The target is a STAS/SEC14 domain-containing protein from Hymenobacteraceae.

Target sequence: MILYKSDCLEIQYHKEYKLIETRWLQFATSNEYRAGLNQYLEAVSRNEVRLWLGDYRLGKVVKLEDQEWAAKDWFTRFLPLSTGIEKMARVQAQDIFSQISSDGMKEKLDIDGLPFQFSEFKYYESAKDWLLEEYR

Starting minibinder sequence: QLVKAPGNLAQVELTSESGTEYNVLFKRKEDEDDPDNPKKVTLYAVNLDTGEVIHIDPLDPEQFEVEYDSDDDIYEVKVVINGEELEFKVQYEN

Predicted structure:
């Protein structure tokens, strides 16, 4: 089920697994990026979510100011909505600027203090297998 | 503006005089023990409004100039992107 679709972001929900998939498709401006992350909040607030797959394979650079906003403003709003999440997988970006943006975001967040399991993967299928291992 | 960077890679966000914002990567080449050649670097920029990636040729003096300040261990960098000059300083921390 597609919850949100733009030129740069697609959000899908799989009710049988309580799984959200987010997929960045191309470069997003500051406005598009922030709008996309706010759609994450809509998705997790309106659906029962246990599993999260962030697909960043086609992701691009995120401006430093937007990284700061995400880590301080957005994440503060995400945490109370994420209490049902058990596992979050991130499929790594191919683009070097995007990978550096992700590293900067993680540095601003306390990854070890997250209330759910977080893992990064090079391959989409590996992330999916890890998230869905209990259903096999 | 001075950027402090761990390791061999610095990321610097700059605004040109025309108002265009860029993210510039400035990377020292690893495994080189040649402090006398500050041009052993890799540089790319991305336009933060369009996502366009621009390679900056460190061997082209019309695109790239660098001076190493050994007293403060600082690289003073000038780049030219789309005809506009941008300047920054990098100090690597290990």
């Amino acid at each position: 089920m597609i919850l949100y679709k733009s030129d740069c972001l697609e959000i899908q929900y799989h009710k049988e697994y309580k799984l959200i998939e987010t997929r960045w498709l191309q470069f997003a401006t500051s406005n598009e990026y922030r709008a996309g992350l706010n759609q994450y909040l809509e998705a997790v607030s309106r659906n029962e979510v246990r599993l999260w797959l962030g697909d960043y394979r086609l992701g691009k650079v995120v401006k430093l100011e937007d990284q700061e906003w995400a880590a301080k403003d957005w994440f503060t709003r995400f945490l109370p909505l994420s209490t049902g999440i058990e596992k979050m997988a991130r499929v790594q970006a191919q683009d070097i600027f995007s990978q550096i943006s992700s590293d900067g975001m993680k540095e601003k967040l306390d990854i070890d203090g997250l209330p759910f399991q977080f893992s990064e993967f090079k391959y989409y299928e590996s992330a999916k297998d890890w998230l869905l291992e209990e259903y096999r | 503006q001075l950027v402090k960077a761990p390791g061999n890679l610095a990321q610097v966000e700059l605004t040109s005089e025309s108002g265009t914002e860029y993210n510039v990567l400035f990377k020292r080449k690893e495994d080189e023990d040649d402090p006398d050649n500050p041009k052993k670097v890799t540089l790319y920029a991305v336009n933060l409004d369009t996502g366009e990636v621009i390679h900056i040729d460190p061997l082209d003096p019309e695109q790239f100039e660098v001076e190493y300040d050994s007293d403060d261990d600082i690289y003073e960098v000038k780049v030219v992107i789309n005809g506009e000059e941008l300047e920054f300083k990098v100090q690597y921390e290990n």

All structures and binding effects described here are computed predictions, and none has been measured.

## Round 1: N47V

The first replacement is N47V, on strand 4 of the binder, where the asparagine only grazes the target's F27. The variant is predicted to bind less tightly than its parent, the starting design, which is kept. No reliable pose emerges for it, so contacts cannot explain the loss.

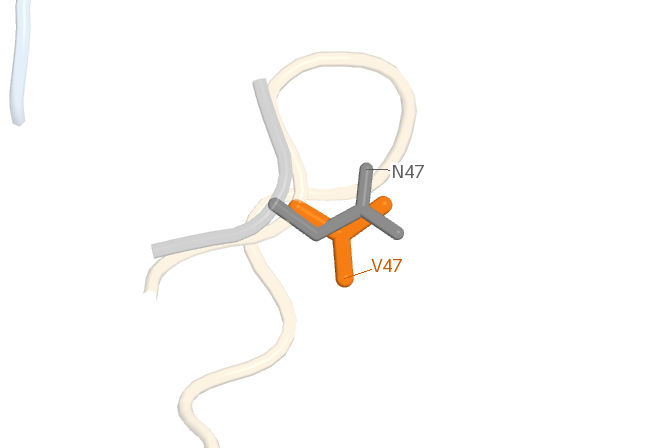
N47V, with no target residue near enough to draw; close-ups show the old side chain in gray, the new one in orange and target residues in blue. Only one of the repeated predictions is pictured each time, with dashes for its possible hydrogen bonds; a bond that most other predictions lack is treated as absent in the text.

## Round 2: E13T and K27A

E13T changes a strand 2 glutamate that lies against the target's K63 and L64 and hydrogen-bonds to the L64 backbone. K27A removes a strand 3 lysine with no lasting target contact.

If tested, this pair should come out far behind the parent, and it is dropped. The variant cannot be placed on the target with confidence. Threonine may be too short to reach the backbone, though the two replacements are not separated.

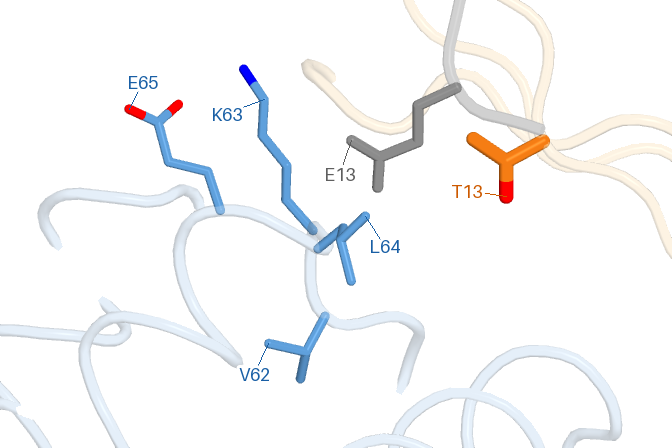
E13T beside target residues V62, K63, L64 and E65.

## Round 3: V53N

V53N puts an amide on strand 5, where valine brushes the target's F97. The predicted effect on binding is positive, and the variant becomes the parent. N53 forms a hydrogen bond to D95 in a target loop. The gain probably comes from exchanging an underused hydrophobic group for a donor that suits the nearby carboxylate.

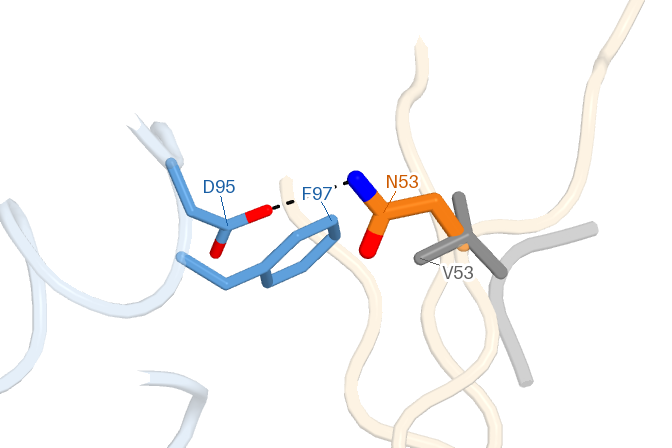
V53N with the target's D95 and F97.

## Round 4: N23F and V46S

N23F on strand 3 comes together with V46S on strand 4. Both old residues rest against the target's V61 and F97. The double variant is predicted to bind more tightly than the parent, and both replacements are carried forward.

F23 and S46 keep those contacts, and F23 also reaches the target's L64. A phenyl ring plausibly covers this hydrophobic patch well, while serine may leave it room, but neither replacement can be credited alone.

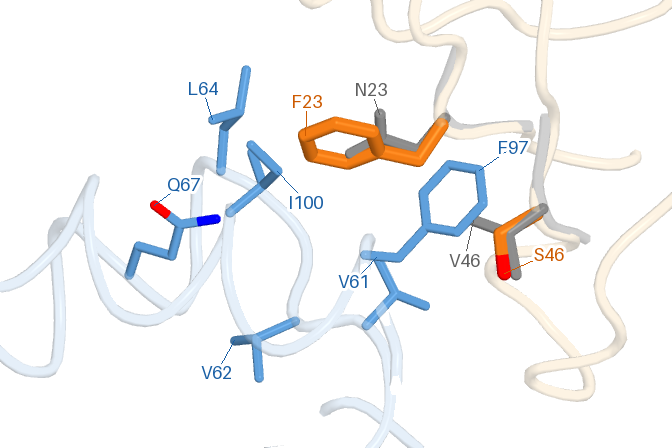
N23F and V46S among target residues V61, V62, L64, Q67, F97 and I100.

## Round 5: L25S

L25S shortens a strand 3 leucine that sits against F97 and I100 on a target helix. In a test, it should fall far behind the parent, so leucine stays. The modelling yields no dependable pose. A small polar side chain presumably cannot replace leucine's cover of these hydrophobic residues.

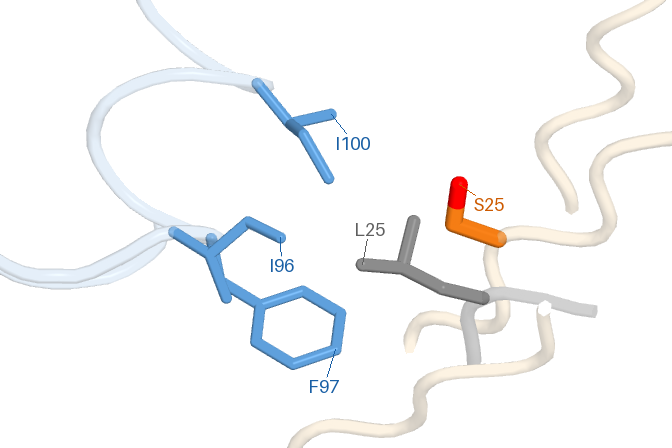
L25S with the target's I96, F97 and I100.

## Round 6: L25Y

L25Y gives the same leucine's place, against the target's F97 and I100, to an aromatic ring. The computed effect on binding is negative, and the parent stands. Y25 meets both residues too, so lost partners do not explain the result. The flat, bulky ring may fit the helix surface less well.

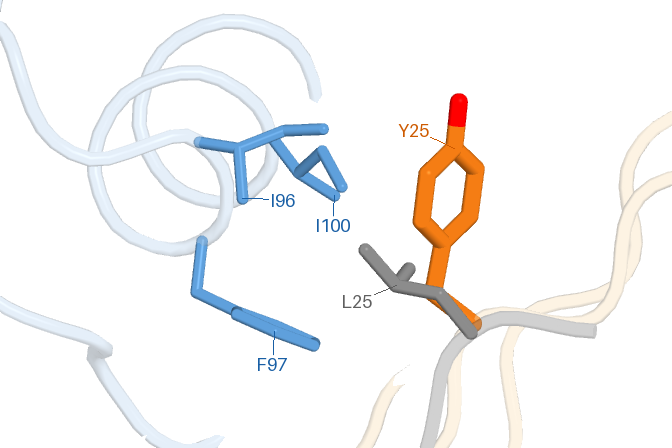
L25Y with the target's I96, F97 and I100.

## Round 7: T50D

T50D adds a negative charge to a binder loop, where threonine lightly touches the target's F27. The variant is expected to bind about as tightly as the parent and is not adopted. D50 makes the same faint contact, suggesting a peripheral position that tolerates the charge without profiting from it.

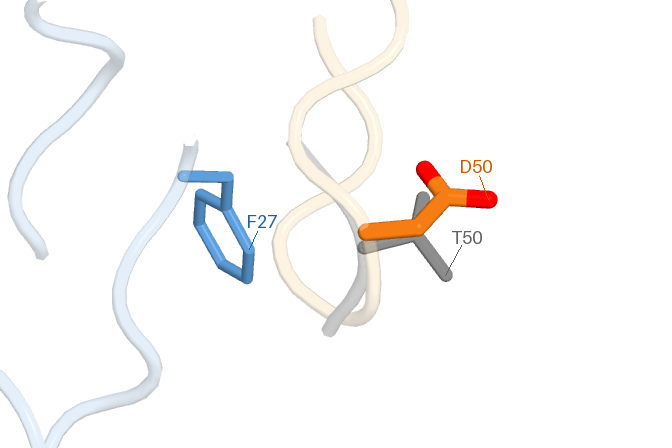
T50D near the target's F27.

## Round 8: Y44M and A45W

Y44M and A45W alter neighbours on strand 4. Y44 leans on the target's F97, which A45 scarcely reaches. If tested, the pair should trail the parent, and neither is kept.

M44 still meets F97, and W45 remains marginal despite its size. The contacts reveal no cause, and the loss cannot be assigned to either replacement.

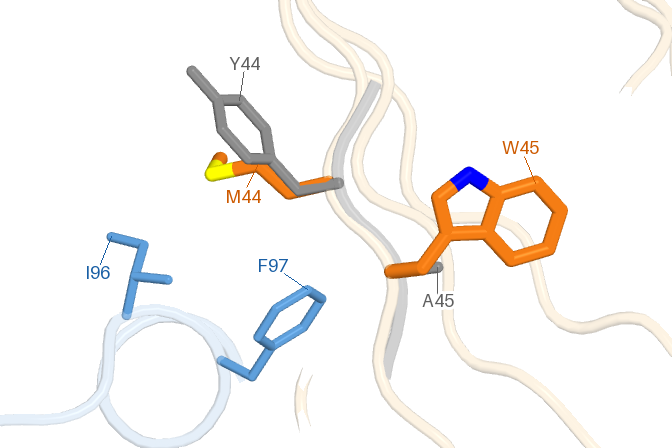
Y44M and A45W with the target's I96 and F97.

## Round 9: E30D

E30D trims a loop glutamate that has no persistent contact with the target. The predicted effect is neutral, and the parent is unchanged. D30 finds no steady partner either, and keeping the same charge away from the interface probably disturbs little.

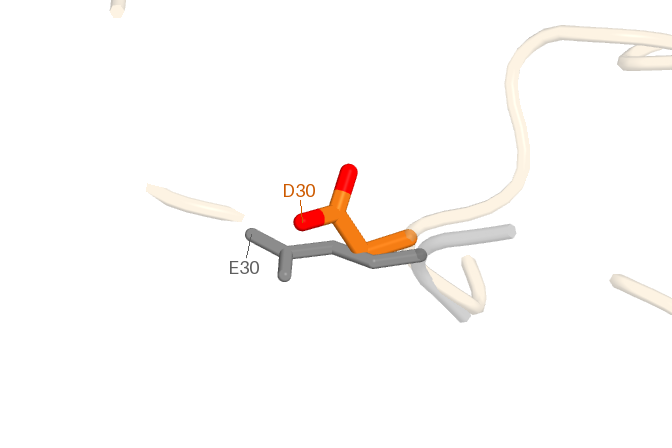
E30D, with the old binder laid onto the new pose and no target residue near enough to draw.

## Round 10: E13K and L25I

E13K reverses the charge of the residue that touches the target's K63 and L64 and bonds to the L64 backbone. L25I reshapes the side chain facing the target's F97 and I100. The variant is predicted to bind far less tightly than the parent and is discarded.

K13 trades the old contacts for a salt bridge with the target's E65, while I25 keeps its partners and adds I96. Elsewhere, binder F23 loses target L64, and binder S46 loses target V61. Lysine cannot accept a backbone hydrogen bond as glutamate does, which may loosen this whole edge, although L25I could share the blame. New contacts need not make up for those they displace.

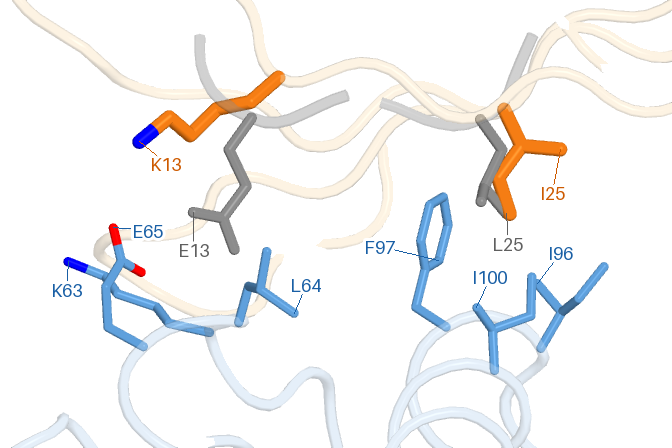
L25I and E13K with target residues K63, L64, E65, I96, F97 and I100.

## Round 11: F23Y

F23Y adds a hydroxyl to the ring nestled against the target's V61, L64 and F97. A test should place it behind the parent, so F23 remains. Y23 touches the same residues. One possible cost is that the hydroxyl sheds water without finding a hydrogen-bond partner on the target.

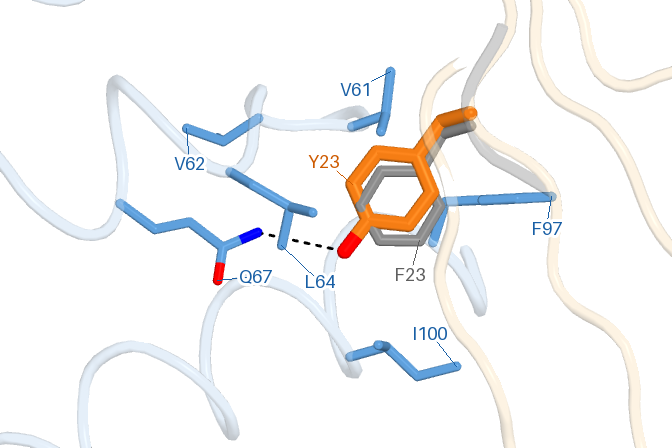
F23Y among target residues V61, V62, L64, Q67, F97 and I100.

## Round 12: N47W

N47W places a large ring where asparagine skims the target's F27 and V61. The modelled effect on binding is negative, and N47 is retained.

W47 only brushes V61. Binder Q11 gains contact with target L64, but binder S46 loses V61. The bulk may shift how the binder sits while adding little contact of its own.

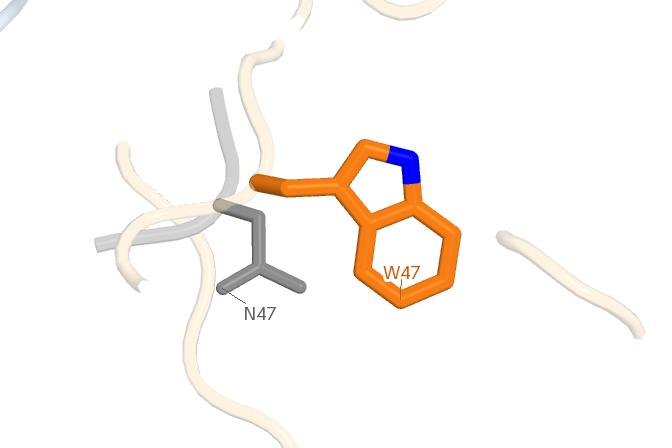
N47W, with no target residue close enough to show.

## Round 13: Y44V and T50D

Y44V shrinks a side chain resting on the target's F97, and T50D returns to the loop that grazes the target's F27. The variant is predicted to bind about as tightly as the parent, which stays in place.

V44 and D50 preserve those contacts. Since T50D alone appears neutral, position 44 probably does not need an aromatic ring.

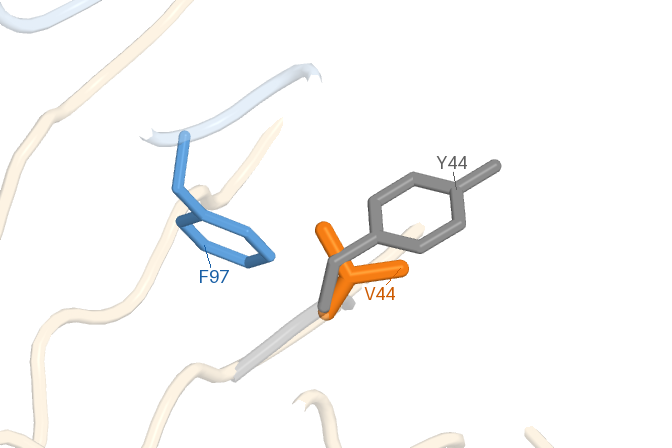
Y44V beside the target's F97.

## Round 14: F23T

F23T substitutes a short, branched side chain for the ring spanning the target's V61, L64 and F97. If tested, it should finish behind the parent, and it is set aside. T23 retains only F97, and binder S46 loses V61 as well. Threonine seems to lack the reach to bridge the patch.

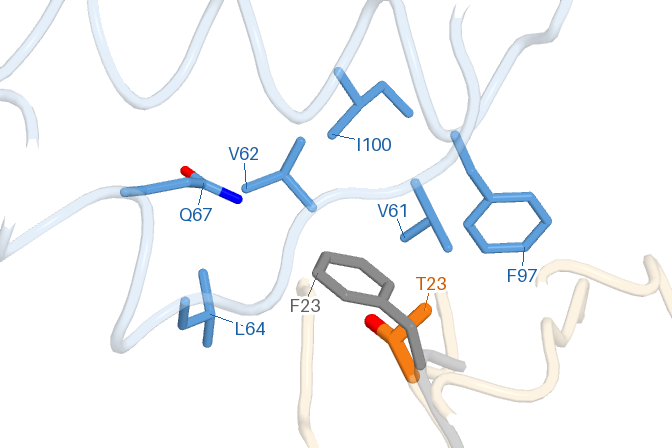
F23T among target residues V61, V62, L64, Q67, F97 and I100.

## Round 15: F23Q

F23Q offers a flexible amide in place of the ring that contacts the target's V61, L64 and F97. The predicted effect is neutral, and the parent keeps F23.

Q23 holds V61 and F97, gives up L64 and hydrogen-bonds to the backbone of target V62. Binder Q11 now reaches L64, while binder L25 and Y44 reach target I96. These gains may offset the missing ring, suggesting that a polar group is acceptable here when it finds a partner.

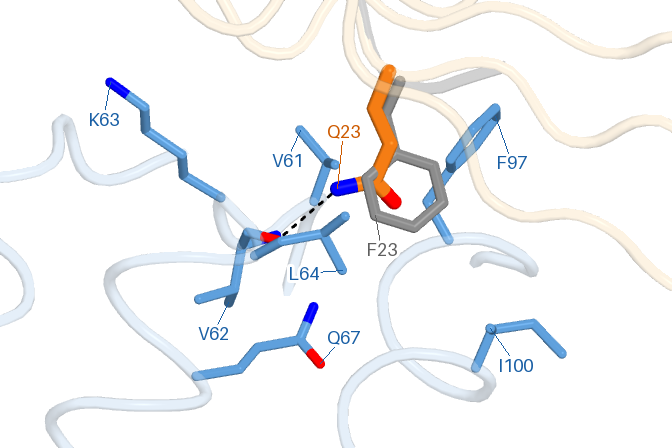
F23Q among target residues V61, V62, K63, L64, Q67, F97 and I100.

## Round 16: S46I

S46I enlarges the serine tucked against the target's V61 and F97. The variant is expected to bind far less tightly than the parent, so serine stays.

I46 keeps both contacts, but binder N53 loses its hydrogen bond to target D95 and its contact with F97. Isoleucine probably crowds this part of the interface. A position facing hydrophobic residues does not always have room for a larger hydrophobic group.

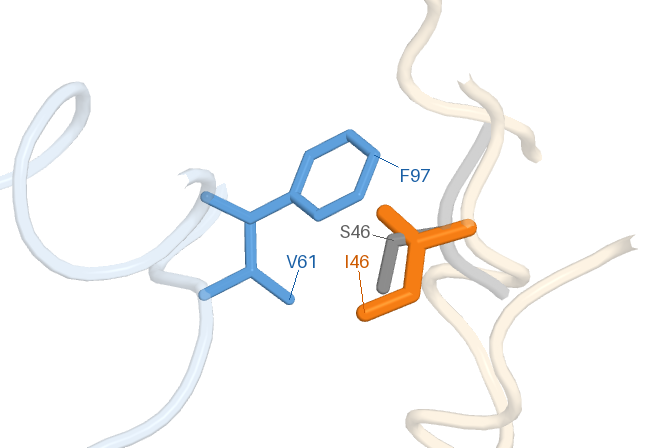
S46I with the target's V61 and F97.

## Round 17: F23I

F23I exchanges the ring lying on the target's V61, L64 and F97 for an aliphatic side chain. In a test, it should rank below the parent, and it is not kept.

I23 contacts only F97, and binder S46 again loses V61. The resemblance to threonine, which also branches close to the backbone, suggests that hydrophobicity cannot substitute for reach and shape.

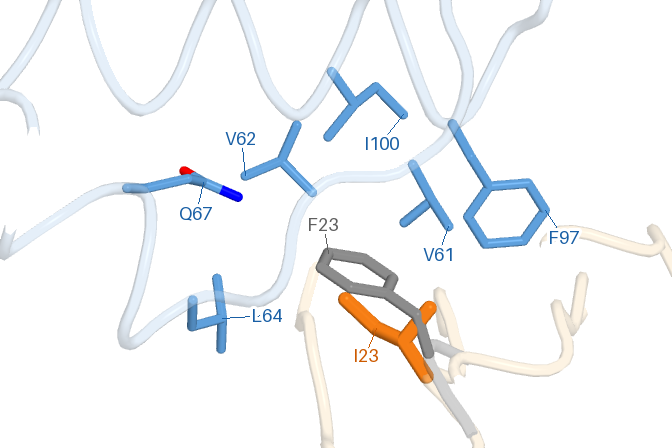
F23I among target residues V61, V62, L64, Q67, F97 and I100.

## Round 18: D49A and G51S

D49A removes a loop carboxylate in faint contact with the target's F27 and T29. G51S adds a side chain on strand 5, where glycine just reaches the target's F27, K60 and V61. The computed effect is strongly negative, and both are dropped.

A49 grazes only F27, S51 presses against F27 and K60, and binder S46 loses V61. Aspartate and glycine often support tight turns, so the loop may be disturbed, or the serine may push the target away. The pair leaves the cause unresolved.

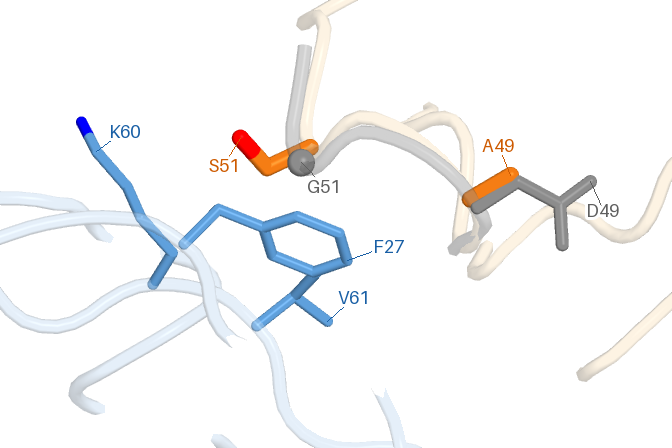
G51S and D49A with the target's F27, K60 and V61.

## Round 19: Y44L

Y44L puts leucine where tyrosine leans on the target's F97. The variant is predicted to bind more tightly than the parent and takes its place. L44 has the same partner, so the contacts alone do not explain the gain. Leucine may fit the F97 ring more snugly than the larger tyrosine or the shorter valine.

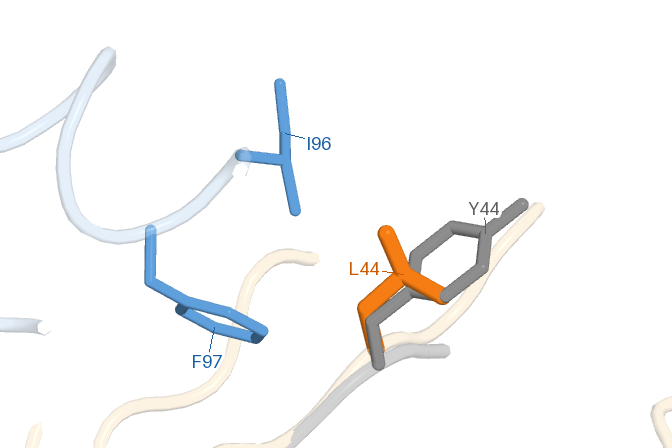
Y44L with the target's I96 and F97.

## The resulting design

The best design carries N23F, Y44L, V46S and V53N. It is predicted to bind far better than the starting design, and its interface is modelled with confidence.

Final sequence: QLVKAPGNLAQVELTSESGTEYFVLFKRKEDEDDPDNPKKVTLLASNLDTGENIHIDPLDPEQFEVEYDSDDDIYEVKVVINGEELEFKVQYEN

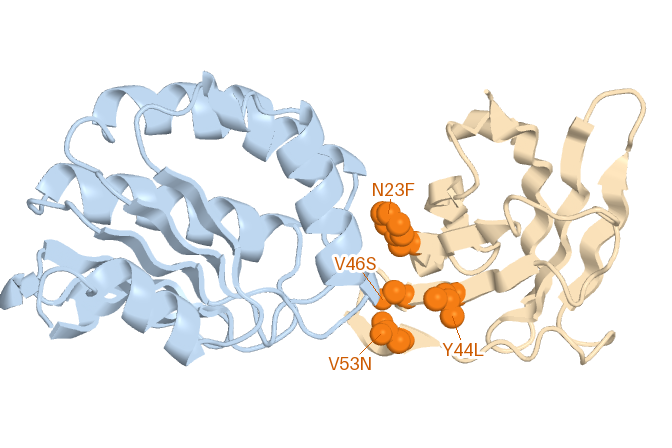
The whole final complex, with the target in pale blue, the binder in pale orange and the side chains that differ from the start as orange spheres.

## What this target wants

The predictions favor a binder sheet that closely covers the target's hydrophobic V61, L64, F97 and I100. On the binder, this means leucine at 25 and 44 and phenylalanine at 23, where glutamine does about as well. A small serine suits position 46. Binder Q11 and L48 extend the contact surface, though neither is varied.

Polar contacts border this patch. The favored design has binder E13 hydrogen-bonded to the backbone of target L64, and binder N53 to target D95. It also retains the untested salt bridge from binder E21 to target K63. Aspartate at binder position 30 or 50 makes little difference.

The predictions disfavor isoleucine at 46, serine or tyrosine at 25, valine or tryptophan at 47, and short branched side chains or tyrosine at 23. They also favor leaving the binder's E13, D49 and G51 alone, although that evidence comes only from paired replacements.